Substitutions in an antibody Fv directed against an excisionase family protein

The target is an excisionase family DNA binding protein from Sphingomonadales, with the sequence: MKPYSTPEKLPCPAYLPVEPVSVRIPTAVKLTGLSRSTIYNLIRSGDLDTAKVGSVTLIPVDSLRRFVDSRRIKSE

The starting Fv, numbered sequentially along each of VH and VL, is: VH: QITLKESGPTLVKPTQTLTLTCTFSGFSFSEDGVVVSWIRQPPGKALEWLASIYDDDDKAYNPSLKSRLTVTKDTSKNQVVLTMTNMDPVDTATYYCARAEFLLMSYWGQGTLVTVSS VL: DIQMTQSPSSLSTSVGDRVTITCRASQDISNYVAWYQQKPGKAPKLLIYDANNLQSGVASRFSGSGSGTDFTFTISSLQPEDVATYFCQQTYSDPWTFGQGTKLEIK

Predicted structure:
């Protein structure tokens, strides 16, 4: 994820904005604001999807979004 | 296939520093989410977590003991080392190392009894 | 620190009986509780994780339930080999804390 103020569609596609498809655990901590132990517990419980590539554990970004969205609290 | 074994002195005098080594096989810190933890159990008493070291070299310590504890790892030797300063007879306990995967402590060493006595 | 309070501290019952041990957390810890069996002179053995999941290779007579602050560990039909001390542990946040244990004996 790049620090942009206003990313727009570019007329030349040679430089498309790059969003990560998935992230490793330290980045998931930064992106969600959840503690490392919370991320670990959610991976173990299956509440966050993971993909394993060799020894690396990747968390799909859409899984992180779905998790946070599912925990939204509506007052009323 | 996953094994851990604690080694170090079994008798330590008060005020001395304890150094324990956990030697493991069947896993490595190259695996995301791997944690090695040190836990002790005084005779007849509850387990007490001491310290953990993570795959990315992050460390966590029991706050009640943090000034006395240091944990390090040597990835080339598959070892984790715990150092505990200023030993006292109340520190007499069996000391375990355990491997956790995403905080689940499913593999434990056999433990080593450390007696602190004059 | 999250305190884990177990009850009872000891229990004596008969083979074939149902055994229930409880653990209460000092704050909401969702379902992040593990249960261990420890026999004299041995390291703890993980039986249950995330409150109700049976660890691989553990007999089906062991089970767990609960969420939030109140958790229960159950042996459906006590066997002679189940004589041990049982501990709960929270896996919610460090410092990782354990219950004081329940010593289980057969009458």
């Amino acid at each position: 994820m790049k620090p942009y103020s206003t990313p727009e569609k570019l007329p030349c596609p040679a430089y498309l904005p790059v969003e990560p498809v998935s992230v490793r655990i330290p980045t998931a901590v930064k992106l969600t604001g959840l503690s490392r132990s919370t991320i670990y517990n959610l991976i173990r419980s299956g509440d966050l999807d993971t993909a394993k590539v060799g020894s690396v554990t990747l968390i799909p970004v859409d899984s992180l979004r779905r998790f946070v969205d599912s925990r939204r609290i509506k007052s009323e | 296939q996953i094994t851990l074994k604690e080694s170090g002195p079994t008798l330590v005098k008060p005020t001395q520093t304890l150094t324990l080594t956990c030697t493991f096989s069947g896993f490595s810190f190259s695996e995301d989410g791997v944690v090695v933890s040190w836990i002790r159990q005084p005779p007849g008493k509850a387990l007490e977590w001491l310290a953990s070291i993570y795959d990315d070299d992050d460390k966590a310590y029991n706050p009640s003991l943090k000034s006395r504890l240091t944990v390090t790892k040597d990835t080339s030797k598959n070892q984790v080392v715990l150092t505990m300063t200023n030993m006292d007879p109340v520190d007499t306990a069996t000391y375990y190392c355990a491997r956790a995967e995403f905080l689940l402590m499913s593999y434990w060493g056999q433990g080593t009894l450390v007696t602190v006595s004059s | 620190d999250i305190q884990m309070t177990q009850s009872p501290s000891s229990l004596s019952t008969s083979v074939g009986d149902r055994v229930t041990i409880t653990c209460r957390a000092s704050q909401d810890i969702s379902n992040y509780v593990a249960w261990y069996q420890q026999k004299p002179g041995k390291a703890p053995k993980l039986l249950i994780y995330d409150a109700n999941n049976l660890q691989s290779g553990v007999a089906s007579r062991f089970s767990g339930s609960g969420s939030g602050t109140d958790f229960t560990f159950t042996i459906s039909s006590l066997q002679p080999e189940d004589v041990a001390t049982y501990f709960c542990q929270q896996t919610y946040s460090d410092p990782w804390t354990f219950g004081q244990g329940t010593k289980l004996e057969i009458k």

All structures and binding effects described here, however plausible, are predictions and have not been measured.

The first variant carries VH Leu104Gln, replacing a leucine that rests against target Arg44. Relative to the starting design, which serves as the reference until a variant outranks it, predicted binding deteriorates. No reliable pose emerges for the variant, so the value of a nonpolar contact with the arginine can only be inferred.

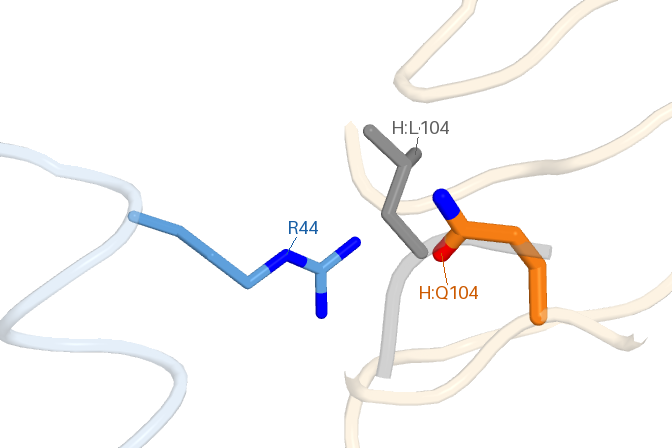
VH Leu104Gln beside target Arg44, with the old side chain in gray, the new one in orange and the target in blue. The close-ups each come from a single predicted structure, whose polar contacts are dashed; a bond that most other predictions lack is treated as absent in the text.

VH Asp32Trp replaces an aspartate that forms a salt bridge with target Arg24, touches Val56 and hydrogen-bonds to the backbone at Ser55 and Thr57. The variant is predicted to bind less tightly than the reference. Its placement is uncertain, but a bulky, neutral indole presumably cannot reproduce the carboxylate's interactions.

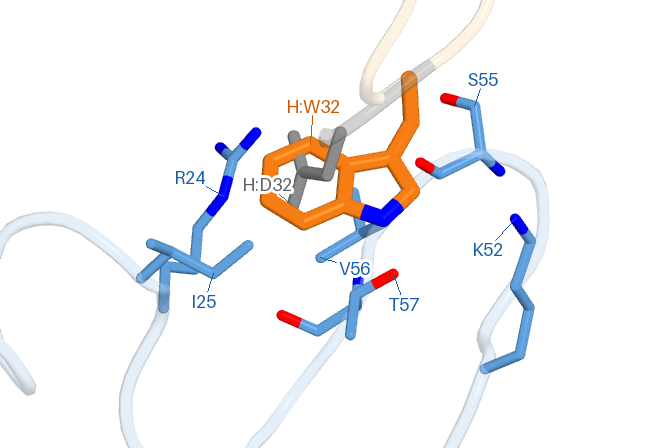
VH Asp32Trp laid onto the earlier pose, near target Arg24, Ser55, Val56 and Thr57.

VH Leu103Asn alters a CDR-H3 leucine that lies against Ser37 and Tyr40 on a target helix. Owing to this substitution, the modelled complex strengthens, and the variant becomes the reference. Asparagine keeps the Tyr40 contact and adds hydrogen bonds to target Asn41 and the Ser37 backbone. A compact amide seems to satisfy polar groups that leucine can only cover.

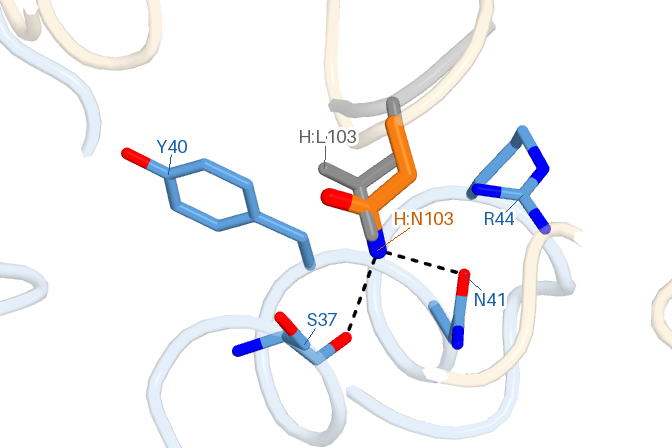
VH Leu103Asn with target Ser37, Tyr40, Asn41 and Arg44.

VL Tyr32Asn removes a CDR-L1 ring that sits against target Asn41. This variant is expected to bind less avidly than the reference. The new asparagine and VL Thr91 both gain hydrogen bonds to target Arg44, but these apparently do not repay the loss of the ring's broad contact.

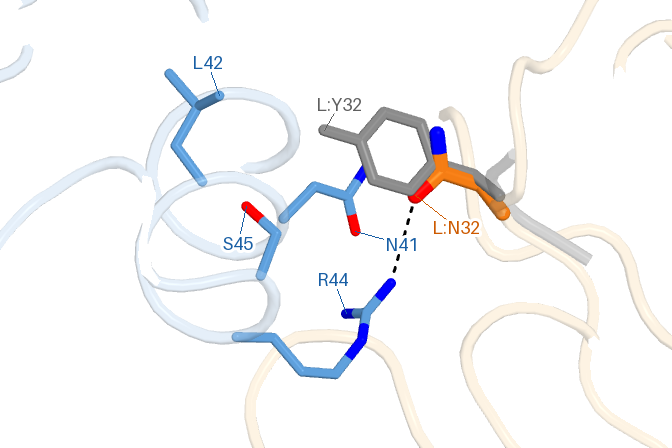
VL Tyr32Asn with target Asn41, Leu42, Arg44 and Ser45.

VH Asn103Lys exchanges the amide that engages target Ser37, Tyr40 and Asn41 for a long, positive side chain. In the model, this leaves the Fv far worse at binding. There is no dependable pose to inspect, although lysine may be too long for the site and poorly matched to nearby target Arg44.

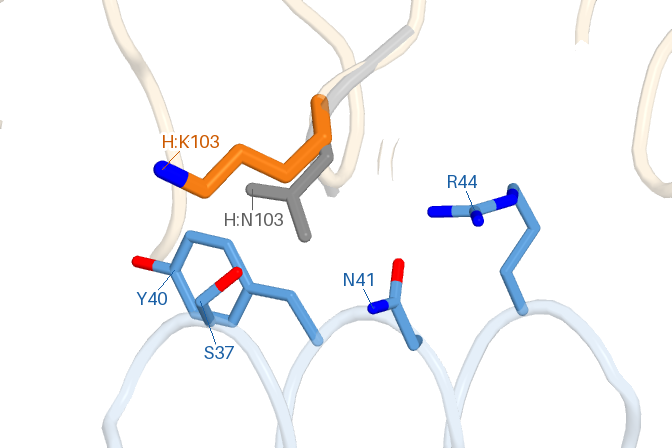
VH Asn103Lys with target Ser37, Tyr40, Asn41 and Arg44.

VH Glu101Lys reverses the charge of a CDR-H3 residue that has no consistent target contact. Applied to the reference, it is predicted to favor binding, and it is carried forward. The lysine lies near target Lys52, a pairing of like charges that does not explain the gain. The benefit may be indirect, since new hydrogen bonds join VH Asn103 and the VL Tyr92 backbone to target Ser37, and VL Thr91 to target Arg44.

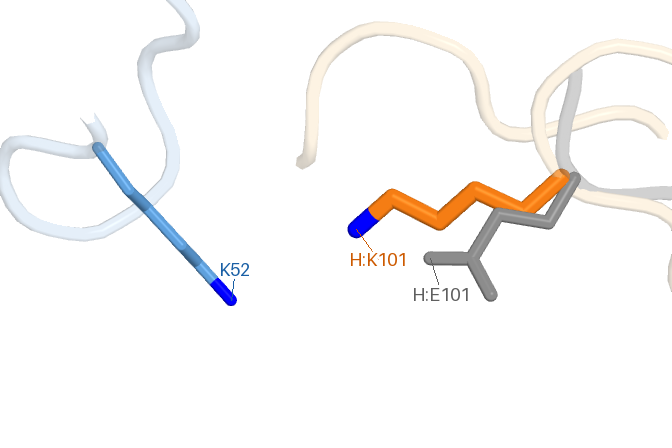
VH Glu101Lys with target Lys52.

VH Asp56Gln and VL Ser93Tyr are introduced together. The aspartate forms a salt bridge with target Arg36, whereas the serine only grazes target Ser37. Relative to the reference, predicted binding deteriorates sharply. The Fv shifts, so that VH Gln56 touches target Val56 and hydrogen-bonds to Arg24 and the Thr57 backbone, while VL Tyr93 meets target Ser35. The bridge from VH position 56 is gone, as is that between VH Asp32 and target Arg24. These losses probably outweigh the new contacts, although neither substitution can be blamed alone.

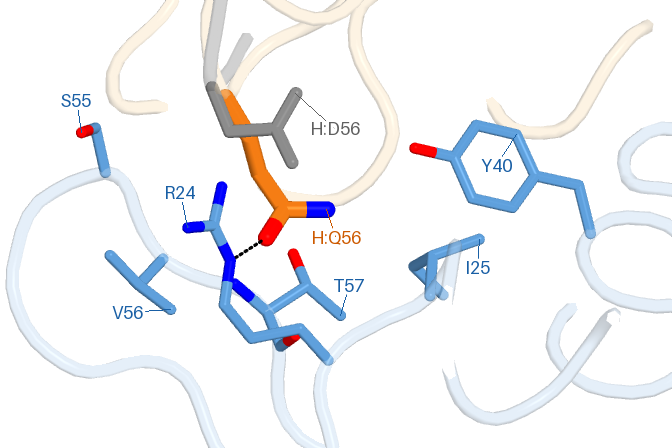
VH Asp56Gln, with the old binder laid onto the new pose, near target Arg24, Val56 and Thr57.

VH Ala60Arg is paired with VL Ser93Thr, changing an alanine without steady target contact and the serine that skims target Ser37. The variant is predicted to bind more tightly than the reference, and both substitutions are kept. The arginine approaches the like charge of target Arg36, the threonine still hardly reaches Ser37, and VH Phe102 gains a contact with target Thr57. These changes offer no clear explanation, and the credit cannot be assigned to either substitution.

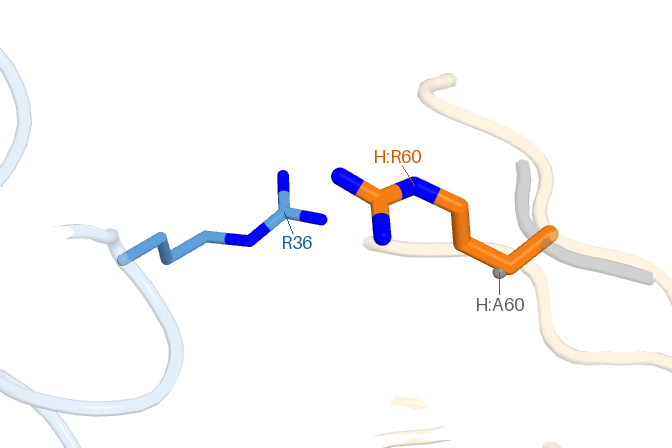
VH Ala60Arg with target Arg36.

VH Phe102Ser removes a ring that nestles among target Ile25, Tyr40, Ile43 and Thr57, at a position whose backbone hydrogen-bonds to Arg44. As a result, the modelled complex weakens greatly. Serine retains the backbone bond and touches Arg44 but makes none of the ring's contacts, probably leaving a largely hydrophobic patch uncovered.

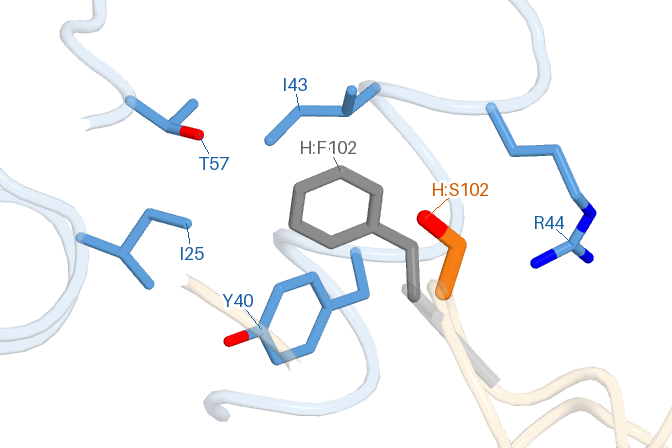
VH Phe102Ser with target Ile25, Tyr40, Ile43, Arg44 and Thr57.

VH Asp55Val and VL Tyr32Leu together replace an aspartate that brushes target Tyr40 and the tyrosine lying against target Asn41. This variant is expected to bind far less avidly than the reference. It has no well-defined pose. Losing the tyrosine may contribute, as VL Tyr32Asn suggests, but the two effects cannot be separated.

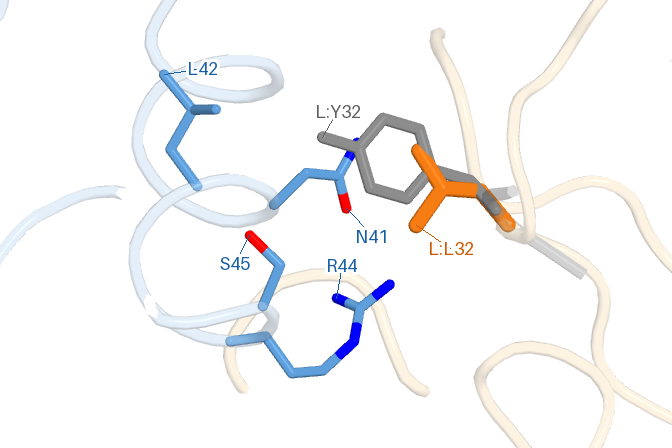
VL Tyr32Leu with target Asn41, Leu42, Arg44 and Ser45.

VH Leu104Phe enlarges the nonpolar residue that rests on target Arg44. In the model, it leaves the Fv much worse at binding, with no trustworthy pose. Since glutamine also fares poorly here, the position seems to depend on the size and shape of leucine as well as its hydrophobicity.

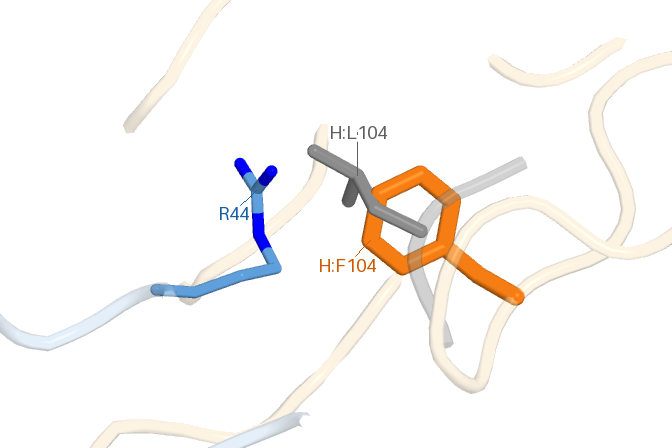
VH Leu104Phe with target Arg44.

VL Tyr92Asn changes a CDR-L3 residue whose backbone hydrogen-bonds to target Ser37 and Asn41. The substitution is predicted to be roughly neutral for binding, and the reference is retained. The bond to Asn41 persists, while that to Ser37 is lost. Because this position acts through its main chain, the side chain probably matters little.

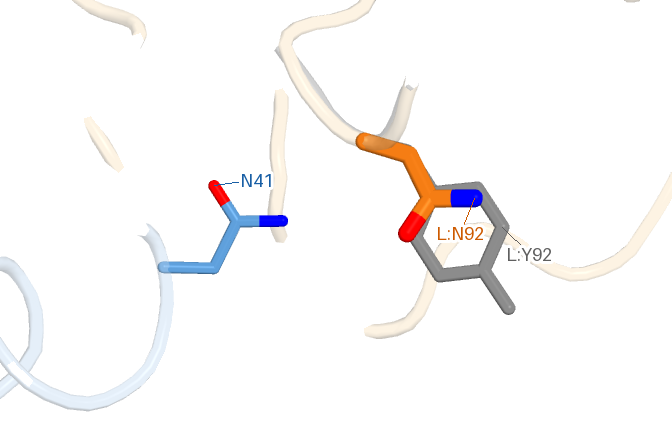
VL Tyr92Asn with target Asn41.

VH Val35Ile adds a carbon to a CDR-H1 side chain that only just reaches target Tyr40. Predicted binding improves, and this variant becomes the reference. Isoleucine now sits against the tyrosine, suggesting that its extra length closes a small gap.

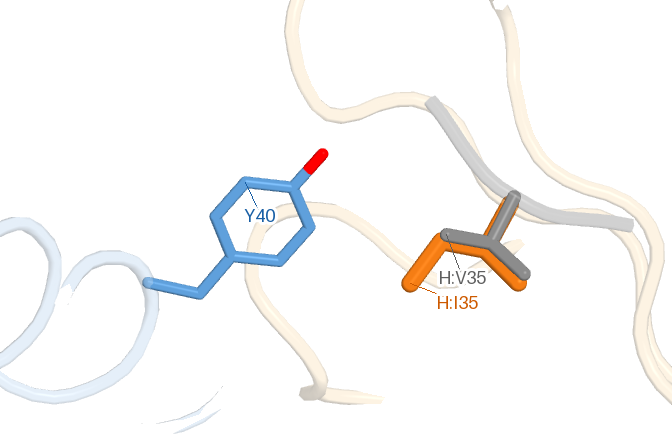
VH Val35Ile with target Tyr40.

VH Phe102Tyr adds a hydroxyl to the ring that contacts target Ile25, Tyr40, Ile43 and Thr57. The variant is predicted to bind less tightly than the reference. Tyrosine keeps the Tyr40 and Ile43 contacts and the backbone bond to Arg44, and it hydrogen-bonds to Thr57, but it no longer lies against Ile25. Together with the serine result, this suggests a preference for a large, wholly nonpolar side chain.

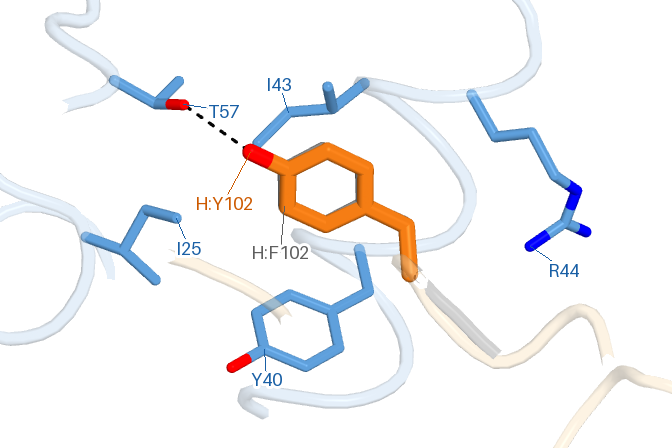
VH Phe102Tyr with target Ile25, Tyr40, Ile43, Arg44 and Thr57.

VH Asn103Met replaces the amide that hydrogen-bonds to target Ser37 and Asn41 and touches Tyr40. Owing to this substitution, the computed complex weakens. Methionine touches the same residues without hydrogen-bonding to them, and the backbone bond from VL Tyr92 to target Ser37 also disappears. As with leucine, nonpolar contact seems a poor substitute for the polar network.

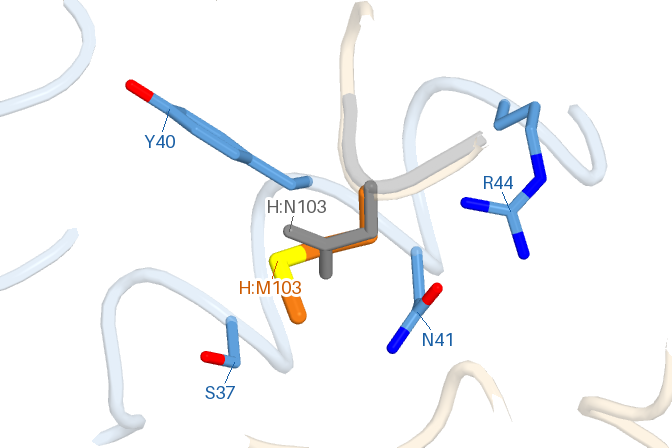
VH Asn103Met with target Ser37, Tyr40, Asn41 and Arg44.

VH Asn103Trp puts an indole in place of the same asparagine, beside target Ser37, Tyr40 and Asn41. In the model, the Fv becomes far worse at binding. Tryptophan lies against target Tyr40 and Arg44 without the amide's hydrogen bonds. Although some contacts form elsewhere, VH Ile35 and Tyr54 both lose touch with target Tyr40, and VH Ser30 loses its backbone bond to target Ser55. The bulk of the ring probably disturbs the surrounding fit.

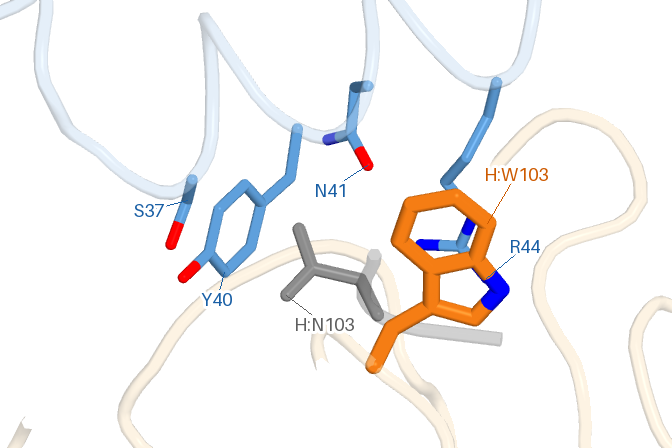
VH Asn103Trp with target Ser37, Tyr40, Asn41 and Arg44.

The best design overall combines VH Val35Ile, Ala60Arg, Glu101Lys and Leu103Asn with VL Ser93Thr. It is predicted to bind far better than the starting Fv, and its interface is modelled with confidence. Its sequence is: VH: QITLKESGPTLVKPTQTLTLTCTFSGFSFSEDGVIVSWIRQPPGKALEWLASIYDDDDKRYNPSLKSRLTVTKDTSKNQVVLTMTNMDPVDTATYYCARAKFNLMSYWGQGTLVTVSS VL: DIQMTQSPSSLSTSVGDRVTITCRASQDISNYVAWYQQKPGKAPKLLIYDANNLQSGVASRFSGSGSGTDFTFTISSLQPEDVATYFCQQTYTDPWTFGQGTKLEIK

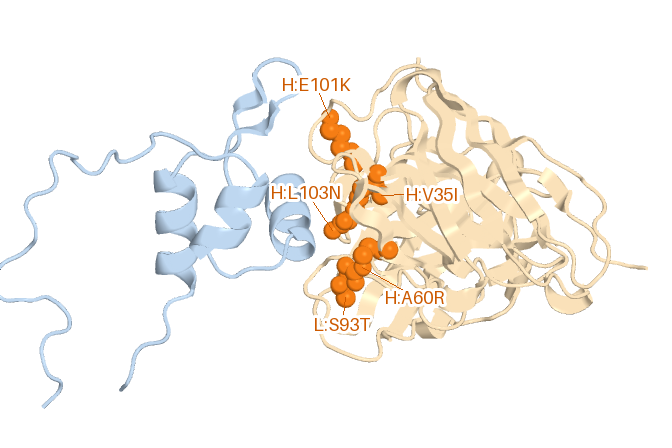
The whole final complex, with the target in pale blue, the Fv in pale orange and the side chains that differ from the start as orange spheres.

The predictions favor a binder that fits CDR-H3 closely to the target helix bearing Ser37, Tyr40, Asn41 and Arg44. Among the residues tried, they prefer the nonpolar ring of phenylalanine at VH 102, the small hydrogen-bonding amide of asparagine at VH 103 and leucine at VH 104. Around this core, they favor isoleucine at VH 35 against target Tyr40 and tyrosine at VL 32 against target Asn41. The best design also keeps acidic partners for the target's arginines: VH Asp32 for Arg24, VH Asp56 and Asp58 for Arg36, and VL Asp50 for Arg44, although only VH Asp32 is tested alone. Lysine at VH 101 and the pair of VH Arg60 and VL Thr93 are favored for less evident reasons, while VL 92 tolerates asparagine.

The same predictions argue against bulkier residues at VH 32, 103 and 104, against giving up the hydrogen bonds of VH Asn103, and against trading established ring contacts or salt bridges for new hydrogen bonds.